# A nanobody against a Hyphomicrobiales gene transfer agent protein

The starting design is a nanobody (VHH) that sits with its CDR2 and CDR3 loops against a largely helical face of its target, a gene transfer agent family protein from Hyphomicrobiales. All structures and outcomes here come from prediction, and no affinity has been measured.

Target: MANKNRGEVSFEASGKMWTMKVGTSAMCEIEAATGKSIAEVGQALGDQKTATITLLRAVFWGALQDQHEGTTLKEAGSLMDEVGVQRVGELIGEAFQLAFPQKTAGASDPRKATAA

Starting design: EVQLLESGGGEVQPGGSLRLSCAASGFTISDYIMSWYRQAPGKQREWVSTILNIFITLYAESVKGRFTISRDNAKNTLYLQMSSLRAEDTAVYYCAKRRKLDLLGAGREDNIDYWGQGTLVTVKP

The two are predicted to dock like this:
């Protein structure tokens, strides 16, 4: 069962619950598969020009290895077909947010709702 | 000059839907990470949703499954489709342009370059 306090994100596909986690093991797998550091992966995923389907699949696959070791890239691709690429993008984003939480103060000067 | 002009706010019954628009000028929205924030009366502004690209969108847990962020690059406009609205969604909603492209939270929430003036959404009790 997925636990967000432990950085886990779950989804259902093919009658099964799948758990993703961008932990140290997953990050090592992603780095090996992409040839990029995890920082470079995060930058590439943020840019439309470099956020390719191949990159998405490698990241998705890597995040599955912690609890679903043995899942292949082709199987990860099949899960993406079933779940949908936009849903996979949401899952990847959520998993990265849990792994690298933001601890920033709010913006310093928001505009008020009284705009003409 | 950069401008963000929100529209589409109004009153709605619980369970209702609204679509917010944010017309951008002075820059191309597809070149930047765009976000929606909201601020309820007497509360701190909170993050609602972010769109990085056509594959990766992010949502606050409180709105997940009910709100959808999108953009129309031809109209240079950001959208927030809101459904299954609740009283706690009542707030002024702000469009925000972020300074950097980065998924890893090296991007801070206060990396906002520009804010819109806001549009009020009221969900009746």
């Amino acid at each position: 069962m997925a636990n967000k306090n432990r950085g886990e994100v779950s989804f259902e596909a093919s009658g099964k619950m799948w758990t993703m986690k961008v932990g140290t093991s997953a990050m090592c797998e992603i780095e090996a598969a992409t040839g990029k550091s995890i920082a470079e992966v995060g930058q590439a995923l943020g840019d439309q020009k470099t956020a390719t389907i191949t990159l998405l699949r490698a990241v998705f696959w890597g995040a599955l290895q912690d609890q679903h070791e043995g899942t292949t890239l082709k199987e990860a691709g099949s899960l993406m077909d079933e779940v949908g690429v936009q849903r996979v993008g949401e899952l990847i984003g959520e998993a990265f947010q849990l792994a690298f939480p933001q601890k920033t103060a709010g913006a310093s000067d928001p505009r008020k709702a009284t705009a003409a | 000059e950069v401008q963000l002009l929100e529209s589409g706010g109004g009153e709605v019954q619980p369970g209702g839907s609204l679509r917010l628009s944010c017309a951008a000028s002075g820059f191309t929205i597809s070149d930047y990470i765009m976000s929606w924030y909201r601020q309820a009366p007497g509360k701190q502004r909170e993050w609602v949703s972010t769109i990085l690209n056509i594959f990766i969108t992010l949502y606050a847990e409180s709105v997940k499954g009910r709100f959808t962020i999108s953009r129309d690059n031809a109209k240079n406009t950001l959208y927030l489709q809101m459904s299954s609205l609740r009283a706690e969604d009542t707030a002024v909603y702000y469009c925000a342009k972020r300074r950097k492209l980065d998924l890893l939270g090296a991007g801070r929430e206060d990396n906002i370059d520009y804010w819109g003036q806001g549009t009020l959404v009221t969900v009746k009790p």

Numbering is sequential along each chain, not by an antibody scheme. Residues belong to the binder unless marked as the target's.

In CDR2, Leu52 lies on target Gly46, Asn53 hydrogen-bonds to the backbone of target Leu45, and Ile56 rests against that same leucine. Phe55 meets target Ile53, Leu56 and Val85. In CDR3, Leu103 and Leu104 cover target Phe96. From the framework, Glu61 and Lys64 form salt bridges with target Lys4 and Glu94, respectively.

## The surface around target Leu45

The first candidate, Ile56→Val, scores below the starting design. Isoleucine touches target Leu45, whereas the valine variant has no reliable placement on the target. Valine keeps the branched, nonpolar character but is one carbon smaller, which suggests that reach matters here.

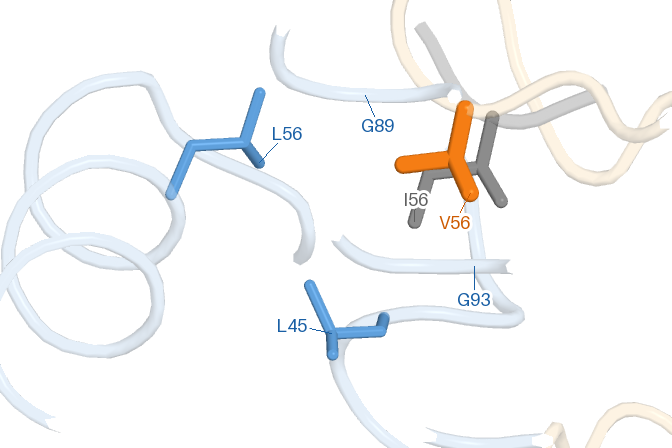
Ile56→Val, with the old side chain in gray, the new one in orange, and target Leu45, Leu56, Gly89 and Gly93 in blue. Only one of the repeated predictions is pictured each time, with dashes for its possible hydrogen bonds; only those that persist from model to model count as bonds in the text.

Ile56→Arg scores far below the starting design. The contact with target Leu45 gives way to an uncertain pose. A long, charged side chain is probably a poor match for a leucine surface, which cannot replace the water that arginine would lose on burial.

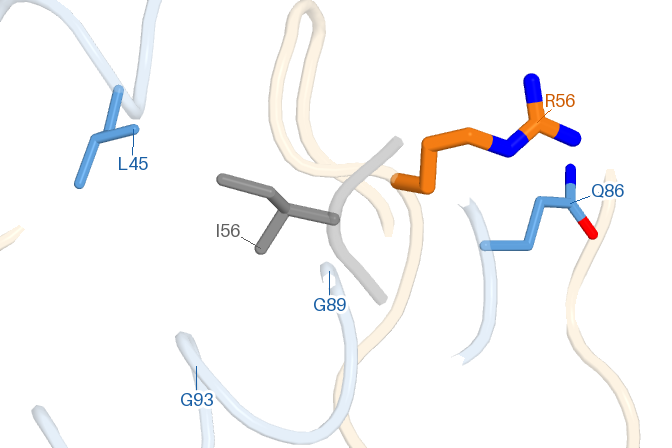
Ile56→Arg, laid onto the earlier design's pose, with target Leu45, Gln86, Gly89 and Gly93.

The pair Leu103→Asp/Gly107→Ala scores below the starting design. Leu103 makes a backbone-to-backbone hydrogen bond with target Gly42 and lies against target Gly42, Leu45 and Phe96, while Gly107 only grazes target Gln102. The variant cannot be placed with confidence. A carboxylate in that nonpolar patch is the likelier cause, although neither edit is tested alone.

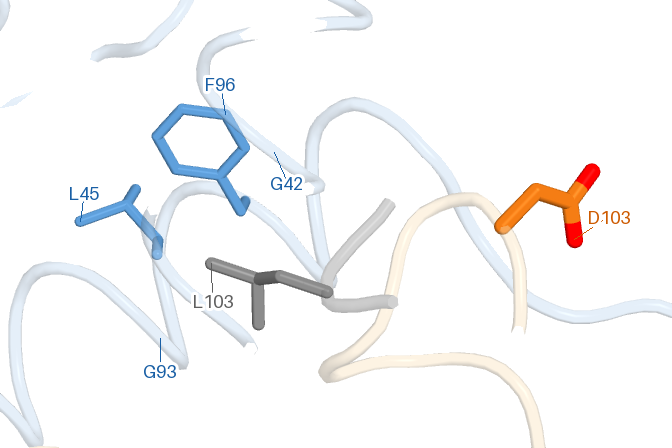
Leu103→Asp, overlaid on the earlier design's pose, with target Gly42, Leu45, Gly93 and Phe96.

## Target Gln43, Glu90 and the CDR2 face

Tyr59→Arg/Asp102→Ser scores above the starting design and becomes the best design so far. Tyr59 has no steady partner, but Arg59 forms a salt bridge with target Glu90. Asp102 only brushes target Gly42 and Gln43, and the smaller, neutral serine settles against the glutamine. Either change could account for the gain, which comes even though Ile54 loses its backbone hydrogen bond to target Gln86 and Leu101 eases off target Asp47. Both edits are carried forward.

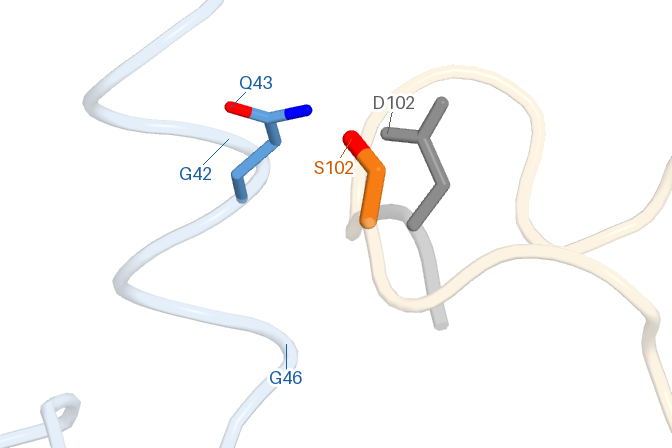
Asp102→Ser beside target Gly42, Gln43 and Gly46.

With Ile56→Gln/Leu101→Ser, the candidate scores far below the best design so far. Beforehand, Ile56 touches target Leu45 and Gly89, and Leu101 merely skims the surface around target Gln43 and Asp47. Afterwards no dependable pose emerges. A polar amide at position 56 is a plausible cause, given the earlier results there, but the serine may contribute.

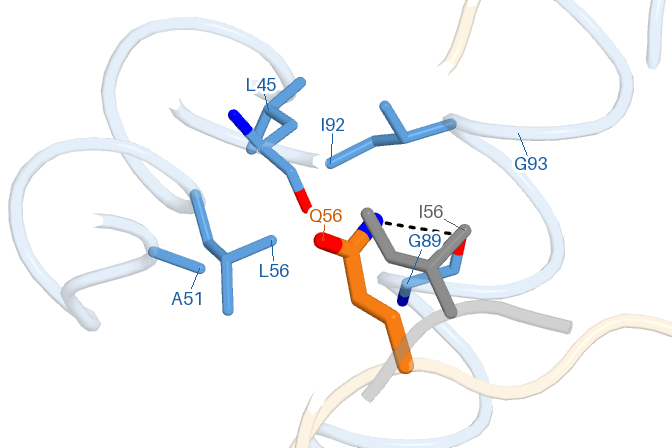
Ile56→Gln among target Leu45, Ala51, Leu56, Gly89, Ile92 and Gly93.

Leu52→Gln/Arg59→Asn also scores far below the best design so far. It removes both the leucine covering target Gly46 and the charge paired with target Glu90, and the binder's position becomes uncertain. Glutamine is a more polar cover, and asparagine is short and cannot form a salt bridge, so either loss could matter.

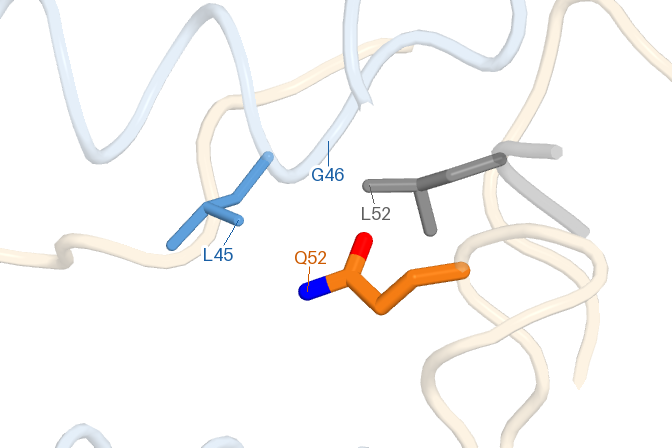
Leu52→Gln next to target Leu45 and Gly46.

## The edge near target Gly93 and Gln102

Leu58→Gln scores above the best design so far and is kept. Leucine simply rests on target Gly93. Glutamine preserves that contact and adds hydrogen bonds to the glycine's backbone and to target Gln102. Nearby, Arg59 gains a backbone hydrogen bond with target Gln97, while Ile56 loses contact with target Gly89. The amide probably suits this spot because it has polar partners within reach.

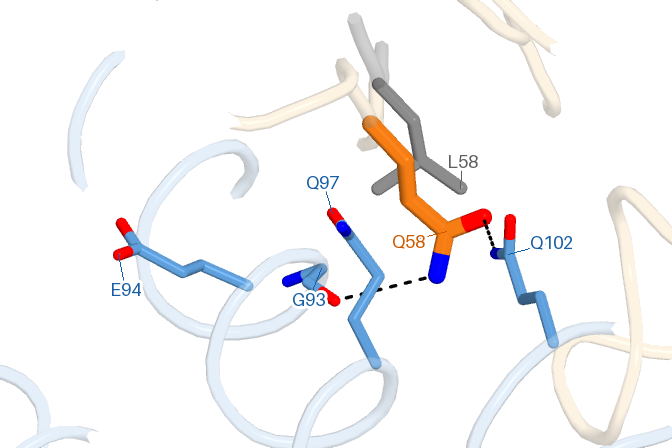
Leu58→Gln with target Gly93, Glu94, Gln97 and Gln102.

In CDR3, Ala106→Pro/Gly107→Asn scores above the best design so far, and both edits are carried forward. Proline, like alanine, only grazes target Gln102, but Asn107 makes a backbone hydrogen bond to it that glycine lacks. Ile56 regains target Gly89, while Trp47 loses contact with target Gln102 and Arg59 loses its bond to target Gln97. Both edits restrict backbone freedom and may steady the loop, though their separate effects are unknown.

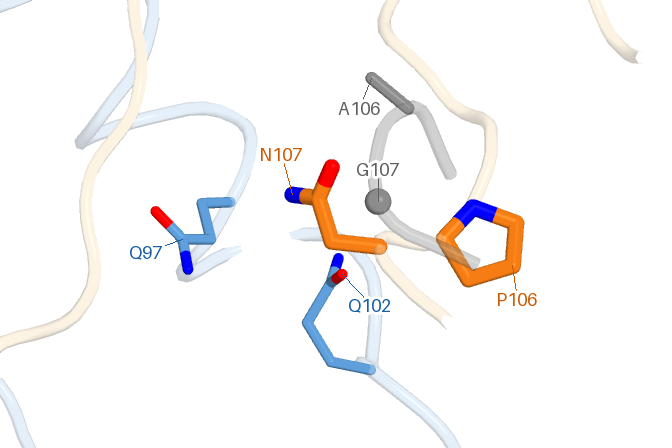
Ala106→Pro/Gly107→Asn near target Gln97 and Gln102.

## Target Gly46 and the neighboring nonpolar patches

Leu52→Phe scores level with the best design so far and is not kept. The ring lies on target Gly46 as leucine does. Added contacts of Gln58 with target Gln97 and Pro106 with target Gln102 bring no clear benefit. Glycine has no side chain, and the surface it leaves open seems to accept either nonpolar shape.

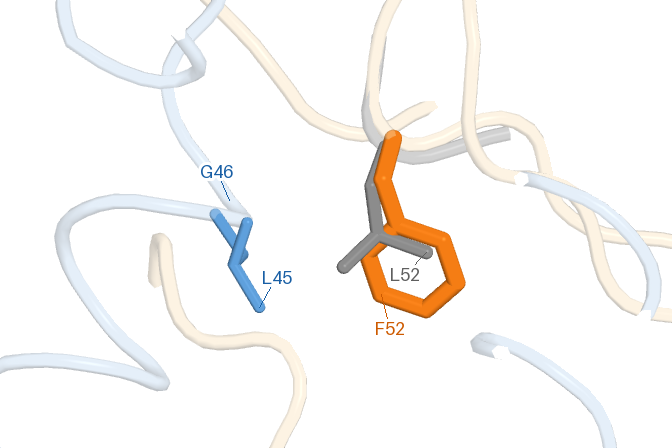
Leu52→Phe beside target Leu45 and Gly46.

At the same position, Leu52→Arg scores far below the best design so far. Arginine hardly reaches target Gly46, and new contacts of Phe55 with target Ala51 and Ile56 with target Ile92 do not compensate. Together with the phenylalanine and glutamine candidates, this suggests that the site favors a close nonpolar cover.

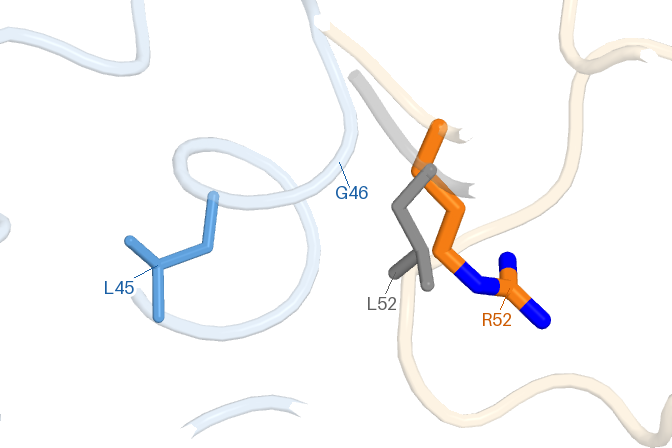
Leu52→Arg with target Leu45 and Gly46.

Leu103→Ile scores above the best design so far and takes its place. Isoleucine keeps the backbone hydrogen bond with target Gly42 and touches the same target residues, Gly42, Leu45 and Phe96. The contacts therefore do not explain the gain. Branching closer to the backbone might improve the fit or stiffen the loop.

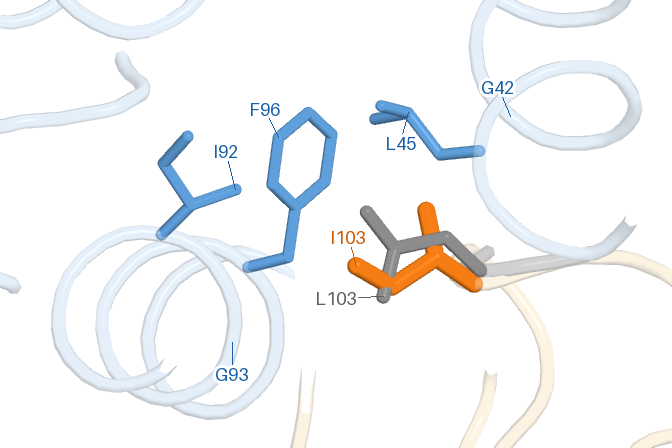
Leu103→Ile among target Gly42, Leu45, Ile92, Gly93 and Phe96.

The candidate Phe55→Tyr scores about the same as the best design so far, so phenylalanine stays. Both rings sit against target Ile53, Leu56 and Val85. The aromatic ring appears to do the work, with the hydroxyl tolerated but finding no partner on the target.

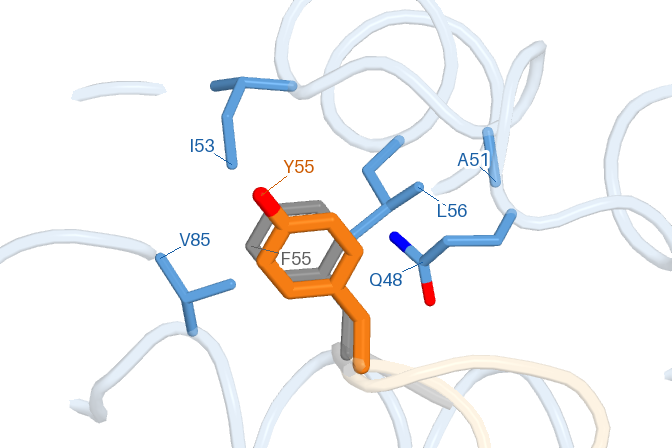
Phe55→Tyr with target Gln48, Ala51, Ile53, Leu56 and Val85.

## CDR2 beside target Glu90

Thr57→Asn scores below the best design so far. Both side chains make only glancing contact with target Gly89, Glu90 and Gly93. Arg59, which by now just rests against target Glu90, recovers its salt bridge in this variant, so the contacts offer no clear reason for the drop. Threonine may help to shape CDR2.

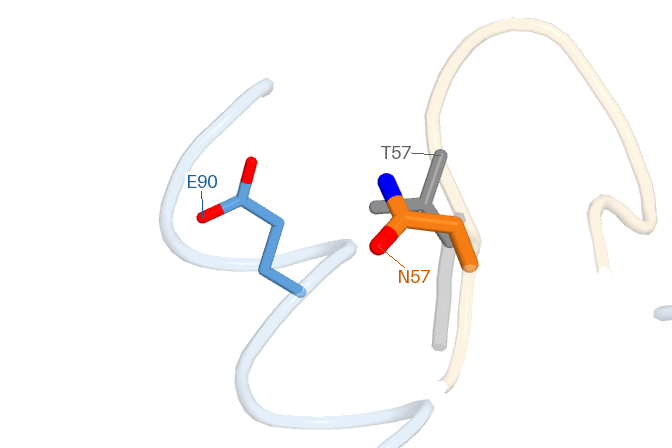
Thr57→Asn near target Glu90.

Thr57→Val/Pro106→Thr scores far below the best design so far. Valine comes to lie against target Glu90, and Arg59 exchanges its simple contact with that glutamate for a salt bridge. Pro106 at this stage rests on target Gln102, whereas threonine only skims target Phe100 and Gln102. Placing a nonpolar group by a carboxylate could be costly, as could losing proline's rigidity, and this candidate cannot separate the two.

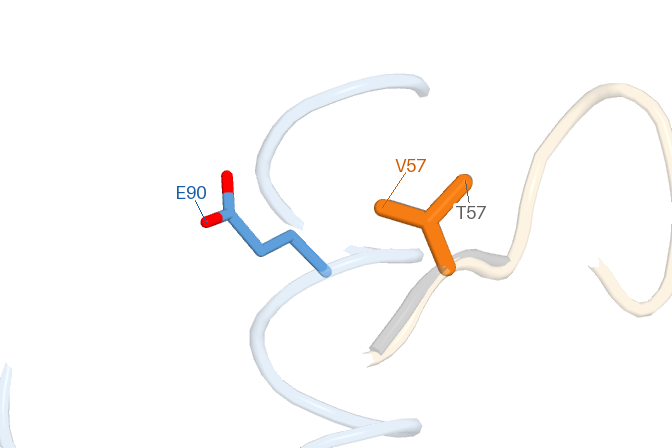
Thr57→Val beside target Glu90.

## CDR1 and CDR2 near target Gly46 and Gln48

In CDR1, Ser30→Glu/Ile33→Phe scores below the best design so far. Position 30 stays at the fringe of target Gln48, and phenylalanine touches target Gly46 as isoleucine does. The binder shifts, however, bringing Ile56 against target Leu56, Gln58 against target Gln97 and Glu61 against target Lys4. These added contacts do not amount to a better predicted interface.

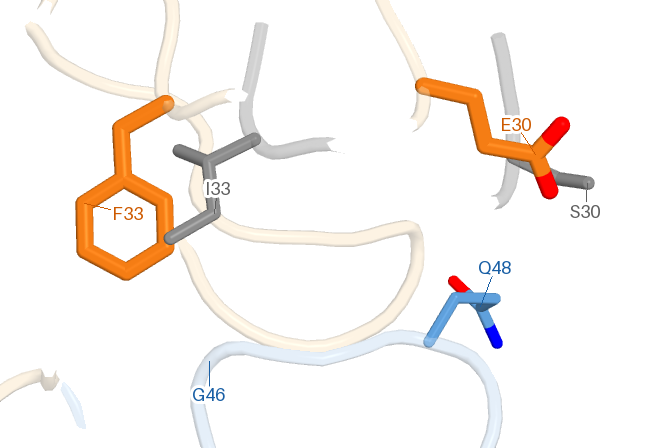
Ser30→Glu/Ile33→Phe with target Gly46 and Gln48.

Ile33→Phe alone scores far below the best design so far. The ring still meets target Gly46, and the pose again moves. Leu104 loses contact with target Gly42, and Asn107 loses its backbone hydrogen bond to target Gln102. A salt bridge from Lys100 to target Asp47 and a backbone hydrogen bond between Arg59 and target Gln97 do not offset the damage. The ring is probably too bulky for the original seating. Glu30 seems to soften the penalty in the previous candidate, for reasons its contacts do not reveal.

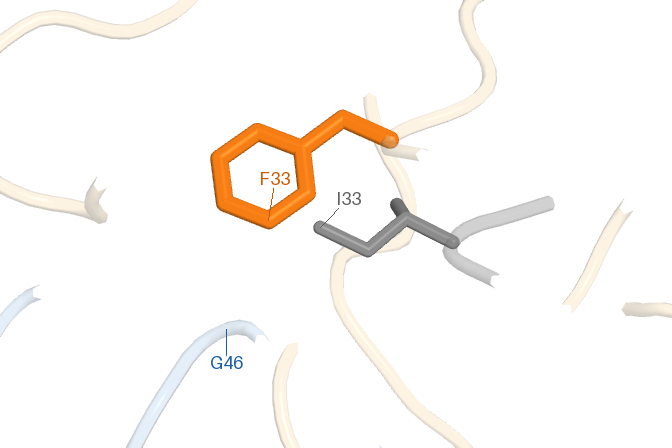
Ile33→Phe next to target Gly46.

Asn53→Thr scores on a par with the best design so far and is not adopted. Asparagine hydrogen-bonds to the backbone of target Leu45 and touches target Gln48 and Ala51, while threonine keeps only the glutamine contact. Phe55 also trades target Ile53 for target Gln86. The hydrogen bond thus appears dispensable, at least with a small polar replacement.

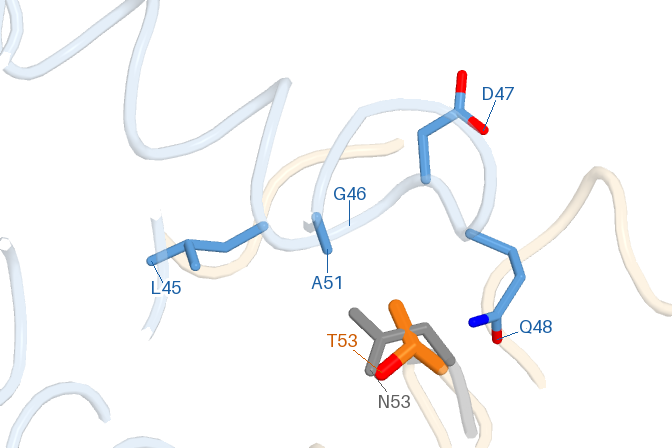
Asn53→Thr among target Leu45, Gly46, Asp47, Gln48 and Ala51.

With Ile54→Leu, the candidate scores about even with the best design so far, which stays unchanged. Isoleucine only brushes target Gln48, whereas leucine lies against it and makes a backbone hydrogen bond to it. Asn107 also gains a hydrogen bond to target Gln102. Bonds to these loop glutamines may add little because water can satisfy them too.

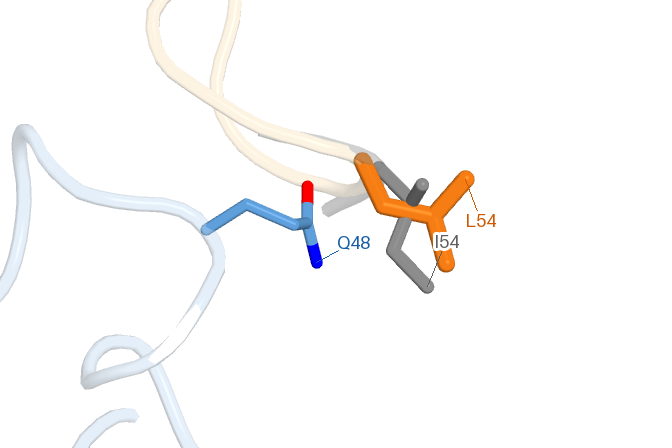
Ile54→Leu beside target Gln48.

## The whole interface

The best design overall carries Leu58→Gln/Tyr59→Arg/Asp102→Ser/Leu103→Ile/Ala106→Pro/Gly107→Asn. It scores far above the starting design, and its interface is predicted with confidence.

Final design: EVQLLESGGGEVQPGGSLRLSCAASGFTISDYIMSWYRQAPGKQREWVSTILNIFITQRAESVKGRFTISRDNAKNTLYLQMSSLRAEDTAVYYCAKRRKLSILGPNREDNIDYWGQGTLVTVKP

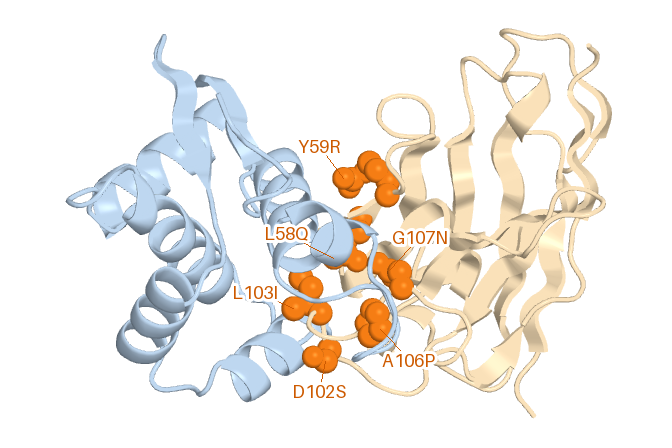
The final complex, with the target in pale blue, the binder in pale orange and the side chains that differ from the start as orange spheres.

The predictions favor a closely fitted nonpolar center over target Gly42, Leu45, Gly46 and Phe96. That means isoleucine at binder positions 33, 56 and 103, and leucine or phenylalanine at 52. Position 55 takes phenylalanine or tyrosine against target Ile53, Leu56 and Val85. Leu104 and the framework salt bridges from Glu61 and Lys64 also belong to the modelled interface, though no edit tests them.

Around that center, the predictions favor polar groups with partners in reach, most clearly Gln58 at the backbone of target Gly93. Arg59 with Ser102, facing target Glu90 and Gln43, and Pro106 with Asn107, facing target Gln102, are supported only as pairs. Threonine is preferred at 57, while 53 and 54 tolerate conservative edits.

The changes to avoid, by these predictions, are charged or polar side chains at 52, 56 and probably 103, a shorter side chain at 56, and a bulky ring at 33.